# Designing a minibinder against a PTS sugar transporter subunit

How does a small protein grip a surface that mixes positive charge with exposed hydrocarbon? Charged groups give up water when they are buried and need polar partners in return, while nonpolar side chains need a close fit. Our site, on PTS sugar transporter subunit IIA from an unclassified Phyllobacterium, poses both problems, with arginines and histidines lying among leucines and isoleucines.

The target sequence: MKLNDYIRPDNVAIDLNAVTKSHLFQLLAAKAALITKVPGDEIQRALLKREELGSTGIGHGVAIPHTRMGGIETPTAILVRLRQPIDFDSIDEAPVDIMLMLLTPTTEPNQHLNVLACFSRRLGAAGVLGRMRSATTARALHDCIASKA

The starting binder, 94 residues long: DKIDKYAKLFRAKKKDFEKNNPGEEIELDDLSKFAFFHFDDFLFDNEELSSKKIYKNYKKNLFEFIKKLSEKNLSTDEKWDEIFKFTIDFLKSQ

The predicted pose of the binder on its target:
Amino acid sequence: MKLNDYIRPDNVAIDLNAVTKSHLFQLLAAKAALITKVPGDEIQRALLKREELGSTGIGHGVAIPHTRMGGIETPTAILVRLRQPIDFDSIDEAPVDIMLMLLTPTTEPNQHLNVLACFSRRLGAAGVLGRMRSATTARALHDCIASKA
Amino acid sequence: DKIDKYAKLFRAKKKDFEKNNPGEEIELDDLSKFAFFHFDDFLFDNEELSSKKIYKNYKKNLFEFIKKLSEKNLSTDEKWDEIFKFTIDFLKSQ
């Protein structure tokens, strides 16, 4: 699976200034609305509904906010590094500074899991998070996850 | 039933992982994340089982279970089997 098919360089932000989980979801939903043409308040509500069931923080300062929702025709991902880590109730209780949002169609459940698993493995690969945290441009951040080695 | 549906999807995902990663060993951290996301997706389709308490308990119990598995010298197949059994047992207790 090629991660570059799901995360476009234009959908990567470095040093995003989010101060809380709620603020982050507002910012992500606004960006996603521009990409998907689904109203941002619908995206925000869907993301928050999923997050309220249990944090999508997967440890080591990483979260993958995600949901399946109607109106999404193709998987849509947004990658951000936060300016400061925020509390996210992650599995290891560490604050989160690396965020990958994923929206997927409701009609393709296997696609949703495949993309999540692929991103999770890439983010867990040796040295990847260190390089992402040292990146100085959005392009460099994107290349840490989507490029070849 | 719901547990059978979960089992079929889990086996399909294991097979898909093996197809895309031939000869690779799976790390327990990666398997833990796979289990968490697979459980999450299962609850999405089974809203009547979904609750904040179930998510919190699964997350906590999975974390502790992975720590215990790390003390063992397991093959990749054994790792997959242990995580599968753990989640099935958890679901049955709900």

All structures here are predicted, and every statement about binding comes from scoring those models, not from measurement.

At the start, binder helix 2 lies across the site, presenting D40 to the target's R50 and H66, D41 and D45 to its R68, and F37 to its I58, H66 and L116. Helices 1 and 3 add contacts on the flanks. Each mutant is made from the working design, the best so far, and compared with it.

## 1. Position 41

The first mutant changes D to I at position 41 and is predicted to bind more weakly than the starting design. In helix 2, D41 forms a salt bridge and a backbone hydrogen bond with target R68 and rests against target L113. With isoleucine, the model finds no reliable placement for the binder. A hydrocarbon cannot pair with arginine, which probably explains the loss. We keep D41.

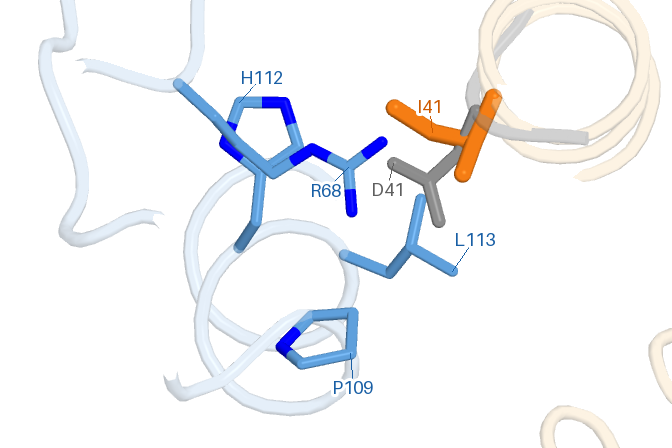
D to I at position 41 near target R68 and L113, with the old side chain gray, the new one orange and target residues blue. Here and below, any dashes link polar atoms that lie close in one sampled model; some don't hold up in repeat predictions, and the text doesn't count them.

## 2. Position 38

With H to V at position 38, predicted affinity rises sharply. This helix 2 histidine only grazes target L113, whereas valine settles against it, and binder F37 gains contact with target S120. A compact nonpolar group seems to suit the leucine better than a polar ring. This mutant becomes the working design.

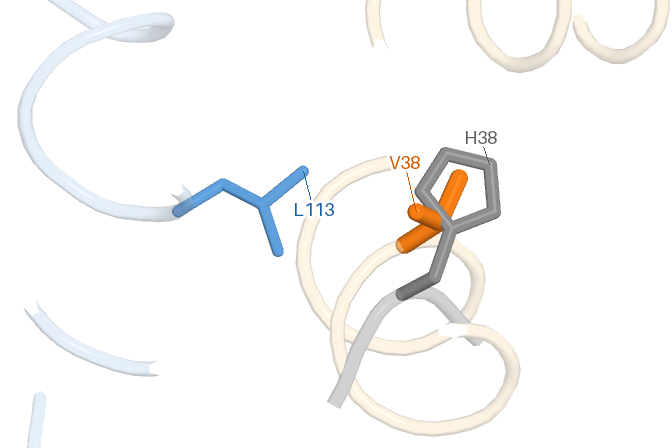
H to V at position 38, beside target L113.

## 3. Position 52

Changing K to I at position 52 produces much looser modelled binding. Both side chains sit against target L53 from helix 3, so the contacts do not explain the result. A leucine neighbour does not guarantee that a more hydrophobic residue will help. K52 stays.

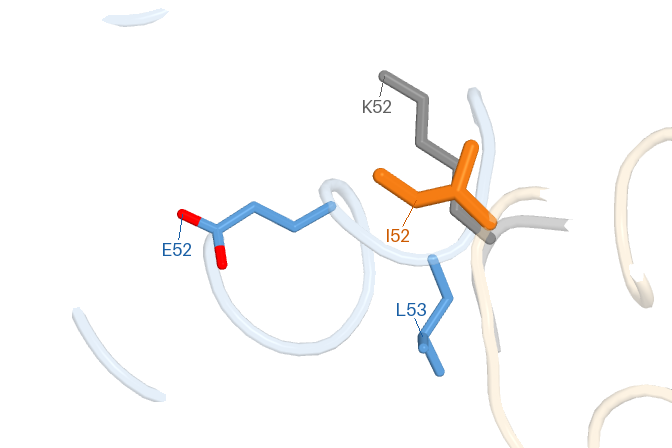
K to I at position 52, with target E52 and L53.

## 4. Position 13

When we change K to R at position 13, the interaction should strengthen. From helix 1, either residue hydrogen-bonds to target N110 and the backbone of target P109, and lies against target N110 and L113. Arginine also presses on P109, so its broad, flat guanidinium may cover this patch better. We carry R13 forward.

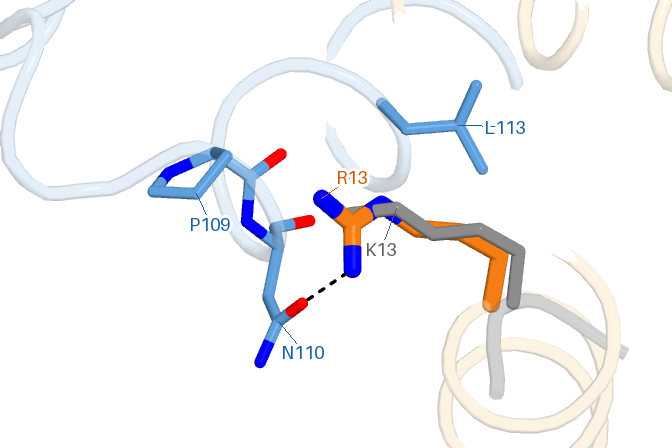
K to R at position 13, with target P109, N110 and L113.

## 5. Positions 13 and 40

The mutant with R to K at position 13 and D to A at position 40 should bind far less tightly than the working design. Lysine keeps the hydrogen bonds but packs less extensively. Alanine, in helix 2, gives up the salt bridge to target R50 and the hydrogen bond to target H66, and binder F17 and F37 lose some contacts too. Undoing the previous gain presumably costs something, and the size of the drop suggests that the missing carboxylate costs more on top. Neither change is kept.

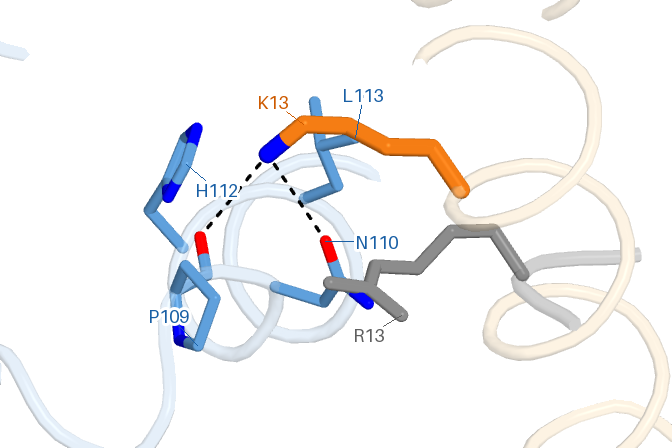
R to K at position 13, with target P109, N110, H112 and L113.

## 6. Positions 16 and 37

Set D to S at position 16 and F to Y at position 37 against the working design, and predicted binding is about the same. In helix 1, serine hydrogen-bonds to target N114, which aspartate hardly reaches. Tyrosine keeps the ring's contacts with target L116, A117 and S120, trading L113 for H66. Both changes may be tolerated, or their effects may cancel. The working design stands.

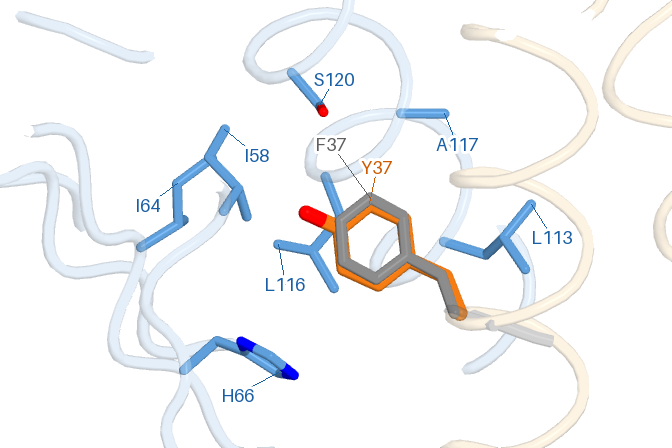
F to Y at position 37, with target H66, L113, L116, A117 and S120 among its neighbours.

## 7. Positions 20 and 47

With N to R at position 20 and E to D at position 47, computed affinity falls steeply. Arginine in helix 1 turns a glancing contact with target N114 into a hydrogen bond and packing. In the loop after helix 2, however, the shorter aspartate loses glutamate's salt bridge to target K49. Lost reach is a plausible cause, but we cannot separate the changes, and both are dropped.

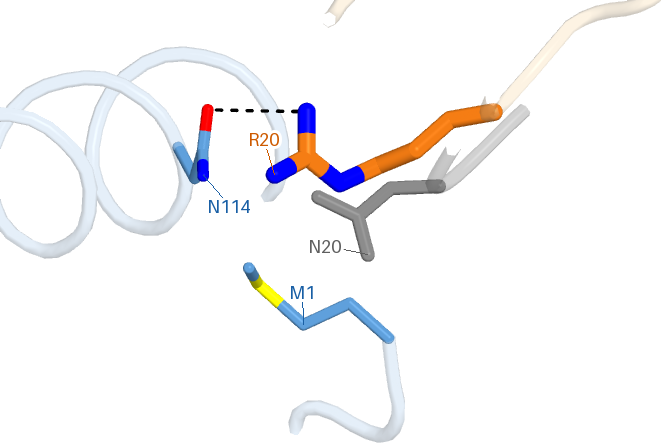
N to R at position 20, with target M1 and N114.

## 8. Position 21

Changing N to F at position 21 produces looser predicted binding. This loop asparagine hydrogen-bonds to target R121. Phenylalanine instead lies against target C118 and R121, while binder D16 gains contact with target N114 and binder F37 leaves target A117. This ring apparently does not repay what is lost, so N21 remains.

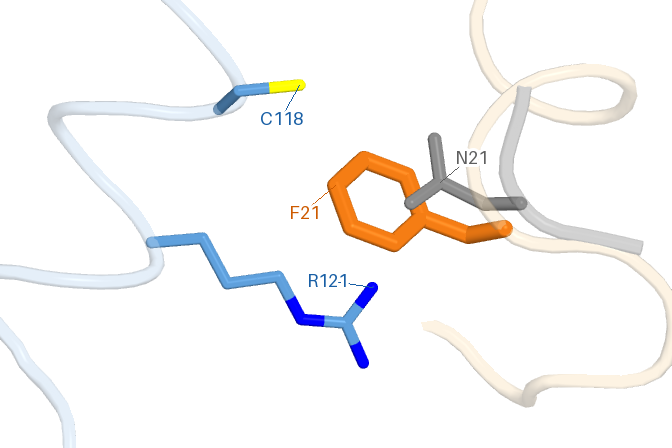
N to F at position 21, with target C118 and R121.

## 9. Positions 56 and 63

When K to N at position 56 is combined with F to E at position 63, binding should strengthen. Both lie in helix 3. Position 56 has no lasting target contact either way, and glutamate only brushes target I91, on which phenylalanine rested. Binder L9 picks up target N110 and L113 as R13 lets them go, and binder K5 approaches the like charge of target R68.

These contacts offer no clear explanation. The pair does make the binder more negative, which might suit a basic site. Both changes enter the working design.

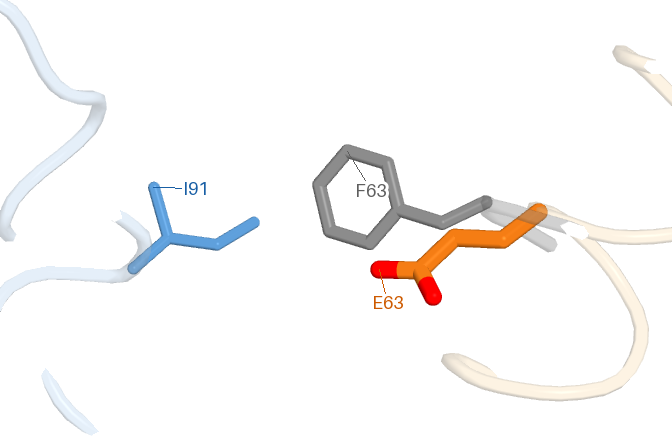
F to E at position 63, beside target I91.

## 10. Position 38

The mutant with V to T at position 38 should bind far less tightly. Valine now touches target L113 only lightly, yet with threonine the model cannot dock the binder convincingly. The two are nearly the same shape, with a hydroxyl replacing a methyl. Together with the histidine result, this suggests that the position needs nonpolar character, perhaps partly for the binder's own packing. V38 stays.

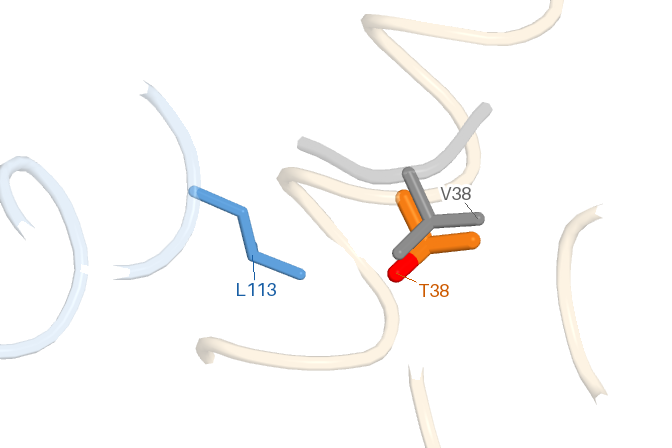
V to T at position 38, beside target L113.

## 11. Positions 20 and 21

Compare N to D at position 20 plus N to F at position 21 with the working design, and the mutant is predicted to bind more weakly. Binder N20 and D16 both lose hydrogen bonds to the backbone of target M1. F21 again exchanges the bond to target R121 for packing on C118 and R121. Thinner hydrogen bonding may be responsible, and we keep neither change.

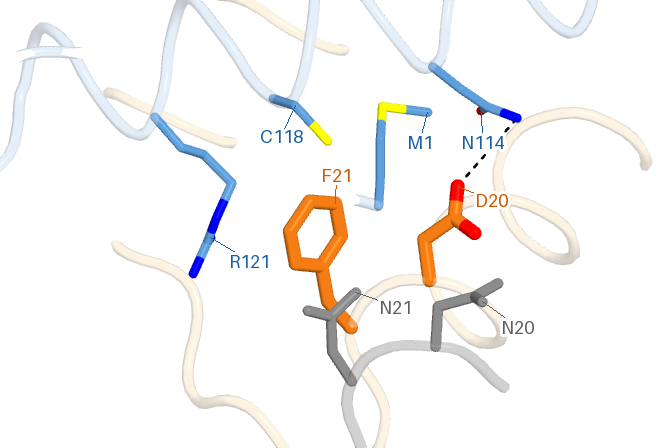
N to D at position 20 and N to F at position 21, with the old binder laid onto the new pose near target M1, N114, C118 and R121.

## 12. Positions 21 and 25

With N to F at position 21 and E to D at position 25, modelled affinity falls a long way. F21 makes the same exchange as before. Further along the loop, E25 has no stable partner and D25 merely skims target R121, while binder R13 takes over target N110 from L9. Little here accounts for so large a loss. Both changes are discarded.

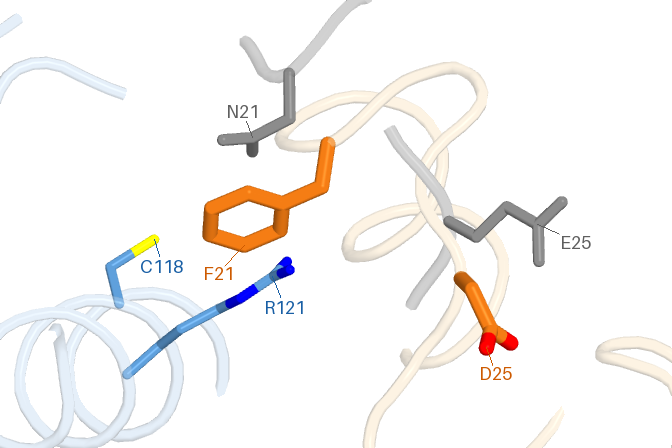
N to F at position 21 and E to D at position 25, with target C118 and R121.

## 13. Position 37

Changing F to L at position 37 produces looser computed binding. Phenylalanine spans target H66, L116, A117 and S120, while leucine reaches only L116 and A117. Since tyrosine covered the wider patch in a mutant that held its ground, an aromatic ring seems the better fit. F37 stays.

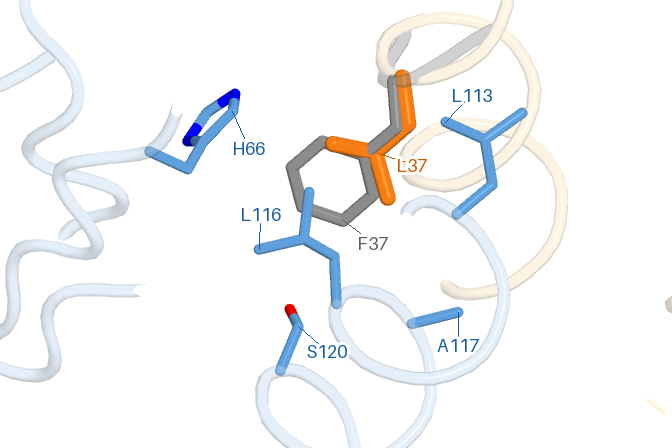
F to L at position 37, with target H66, L113, L116, A117 and S120.

## 14. Positions 21 and 35

When N to F at position 21 accompanies A to M at position 35, binding should weaken greatly. F21 again replaces a hydrogen bond with packing on target C118 and R121, and binder L9 leaves target N110 and L113. Position 35, in helix 2, has no persistent target contact, so any effect of the bulkier methionine is probably indirect. We keep neither change.

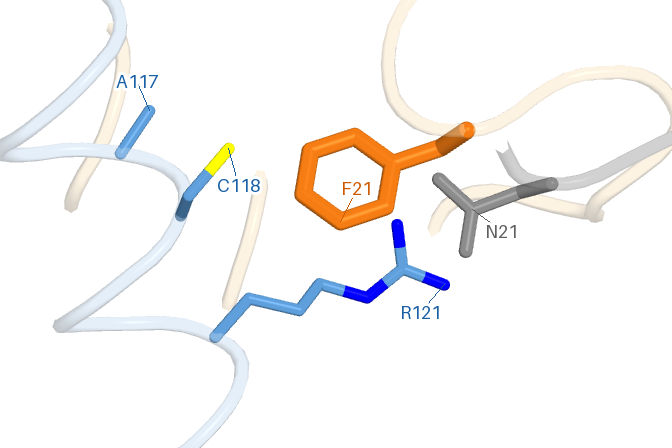
N to F at position 21, with target A117, C118 and R121.

## 15. Positions 33 and 35

The mutant with K to Q at position 33 and A to M at position 35 should bind much less tightly. In helix 2, lysine's faint contact with target S120 gives way to glutamine resting on target I58. M35 stays off the target, and binder L9 again loses its contacts. Methionine may disturb the binder's packing, but it is never tested alone. The working design is unchanged.

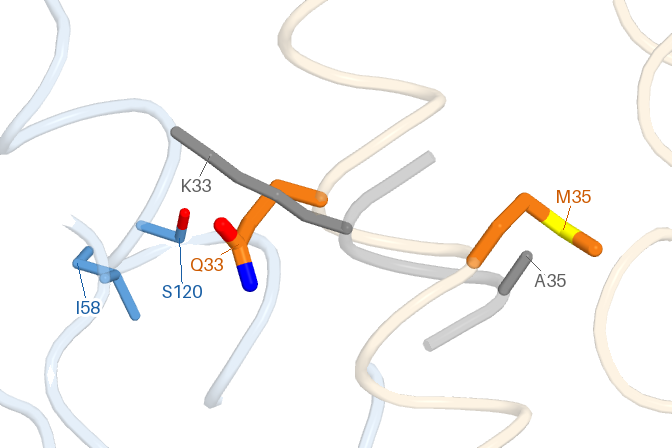
K to Q at position 33 and A to M at position 35, with target I58 and S120.

## 16. Positions 16 and 21

Against the working design, D to S at position 16 with N to F at position 21 gives much weaker predicted binding. Serine loses aspartate's hydrogen bond to the backbone of target M1 and this time scarcely meets target N114. F21 contacts only target R121, without a hydrogen bond. These losses may add up, although S16 appeared earlier without net harm. Both changes are dropped.

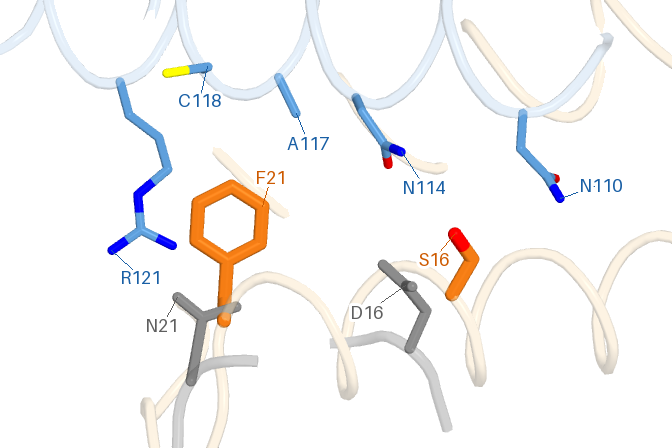
D to S at position 16 and N to F at position 21, with the old binder laid onto the new pose near target N114, C118 and R121.

## 17. Positions 21 and 45

With N to W at position 21 and D to E at position 45, predicted affinity rises. Tryptophan gives up the hydrogen bond and lies on target C118 and R121. In helix 2, glutamate keeps the salt bridge to target R68 and adds packing against it. Binder R13 regains hydrogen bonding to target N110, and binder K5 no longer sits near target R68.

Phenylalanine reached the same neighbours without benefit, so a ring at position 21 is not enough in itself. The larger indole, the longer acid or both may be responsible. We keep the pair.

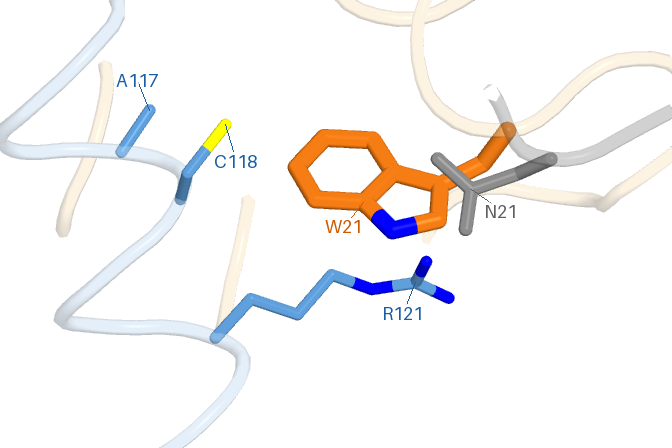
N to W at position 21, with target A117, C118 and R121.

## What this target wants from a binder

Mutant 17 is the best design overall. It carries R13, W21, V38, E45, N56 and E63, has a confidently modelled interface, and is predicted to bind far better than the start.

The final sequence: DKIDKYAKLFRARKKDFEKNWPGEEIELDDLSKFAFFVFDDFLFENEELSSKKIYNNYKKNLEEFIKKLSEKNLSTDEKWDEIFKFTIDFLKSQ

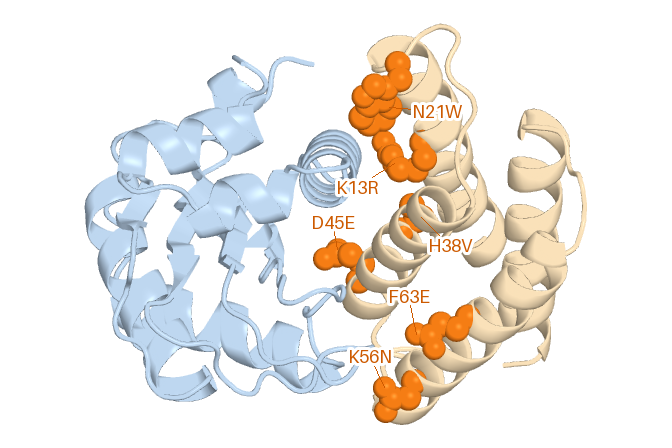
The final complex, with the target pale blue, the binder pale orange and side chains that differ from the start as orange spheres.

The predictions favor a binder whose helix 2 offers acids to the target's basic groups: D40 to R50 and H66, and D41 and E45 to R68. The same helix should supply an aromatic ring at position 37 for target H66, L116 and S120, and a small nonpolar side chain at position 38, near target L113.

On the flanks, they favor arginine over lysine at position 13, by target N110 and L113, and lysine over isoleucine at position 52. In the final model, binder N20 hydrogen-bonds to target M1 and N114, while binder F17, W21, E24 and D30 surround target R121 with rings and acids. W21 with E45, and N56 with E63, are supported only as pairs.

The predictions argue against removing the central acids, making position 38 polar, shrinking position 37 to leucine or placing phenylalanine at position 21. Methionine at 35 and aspartate at 47 are also suspect, though each appears only alongside another change.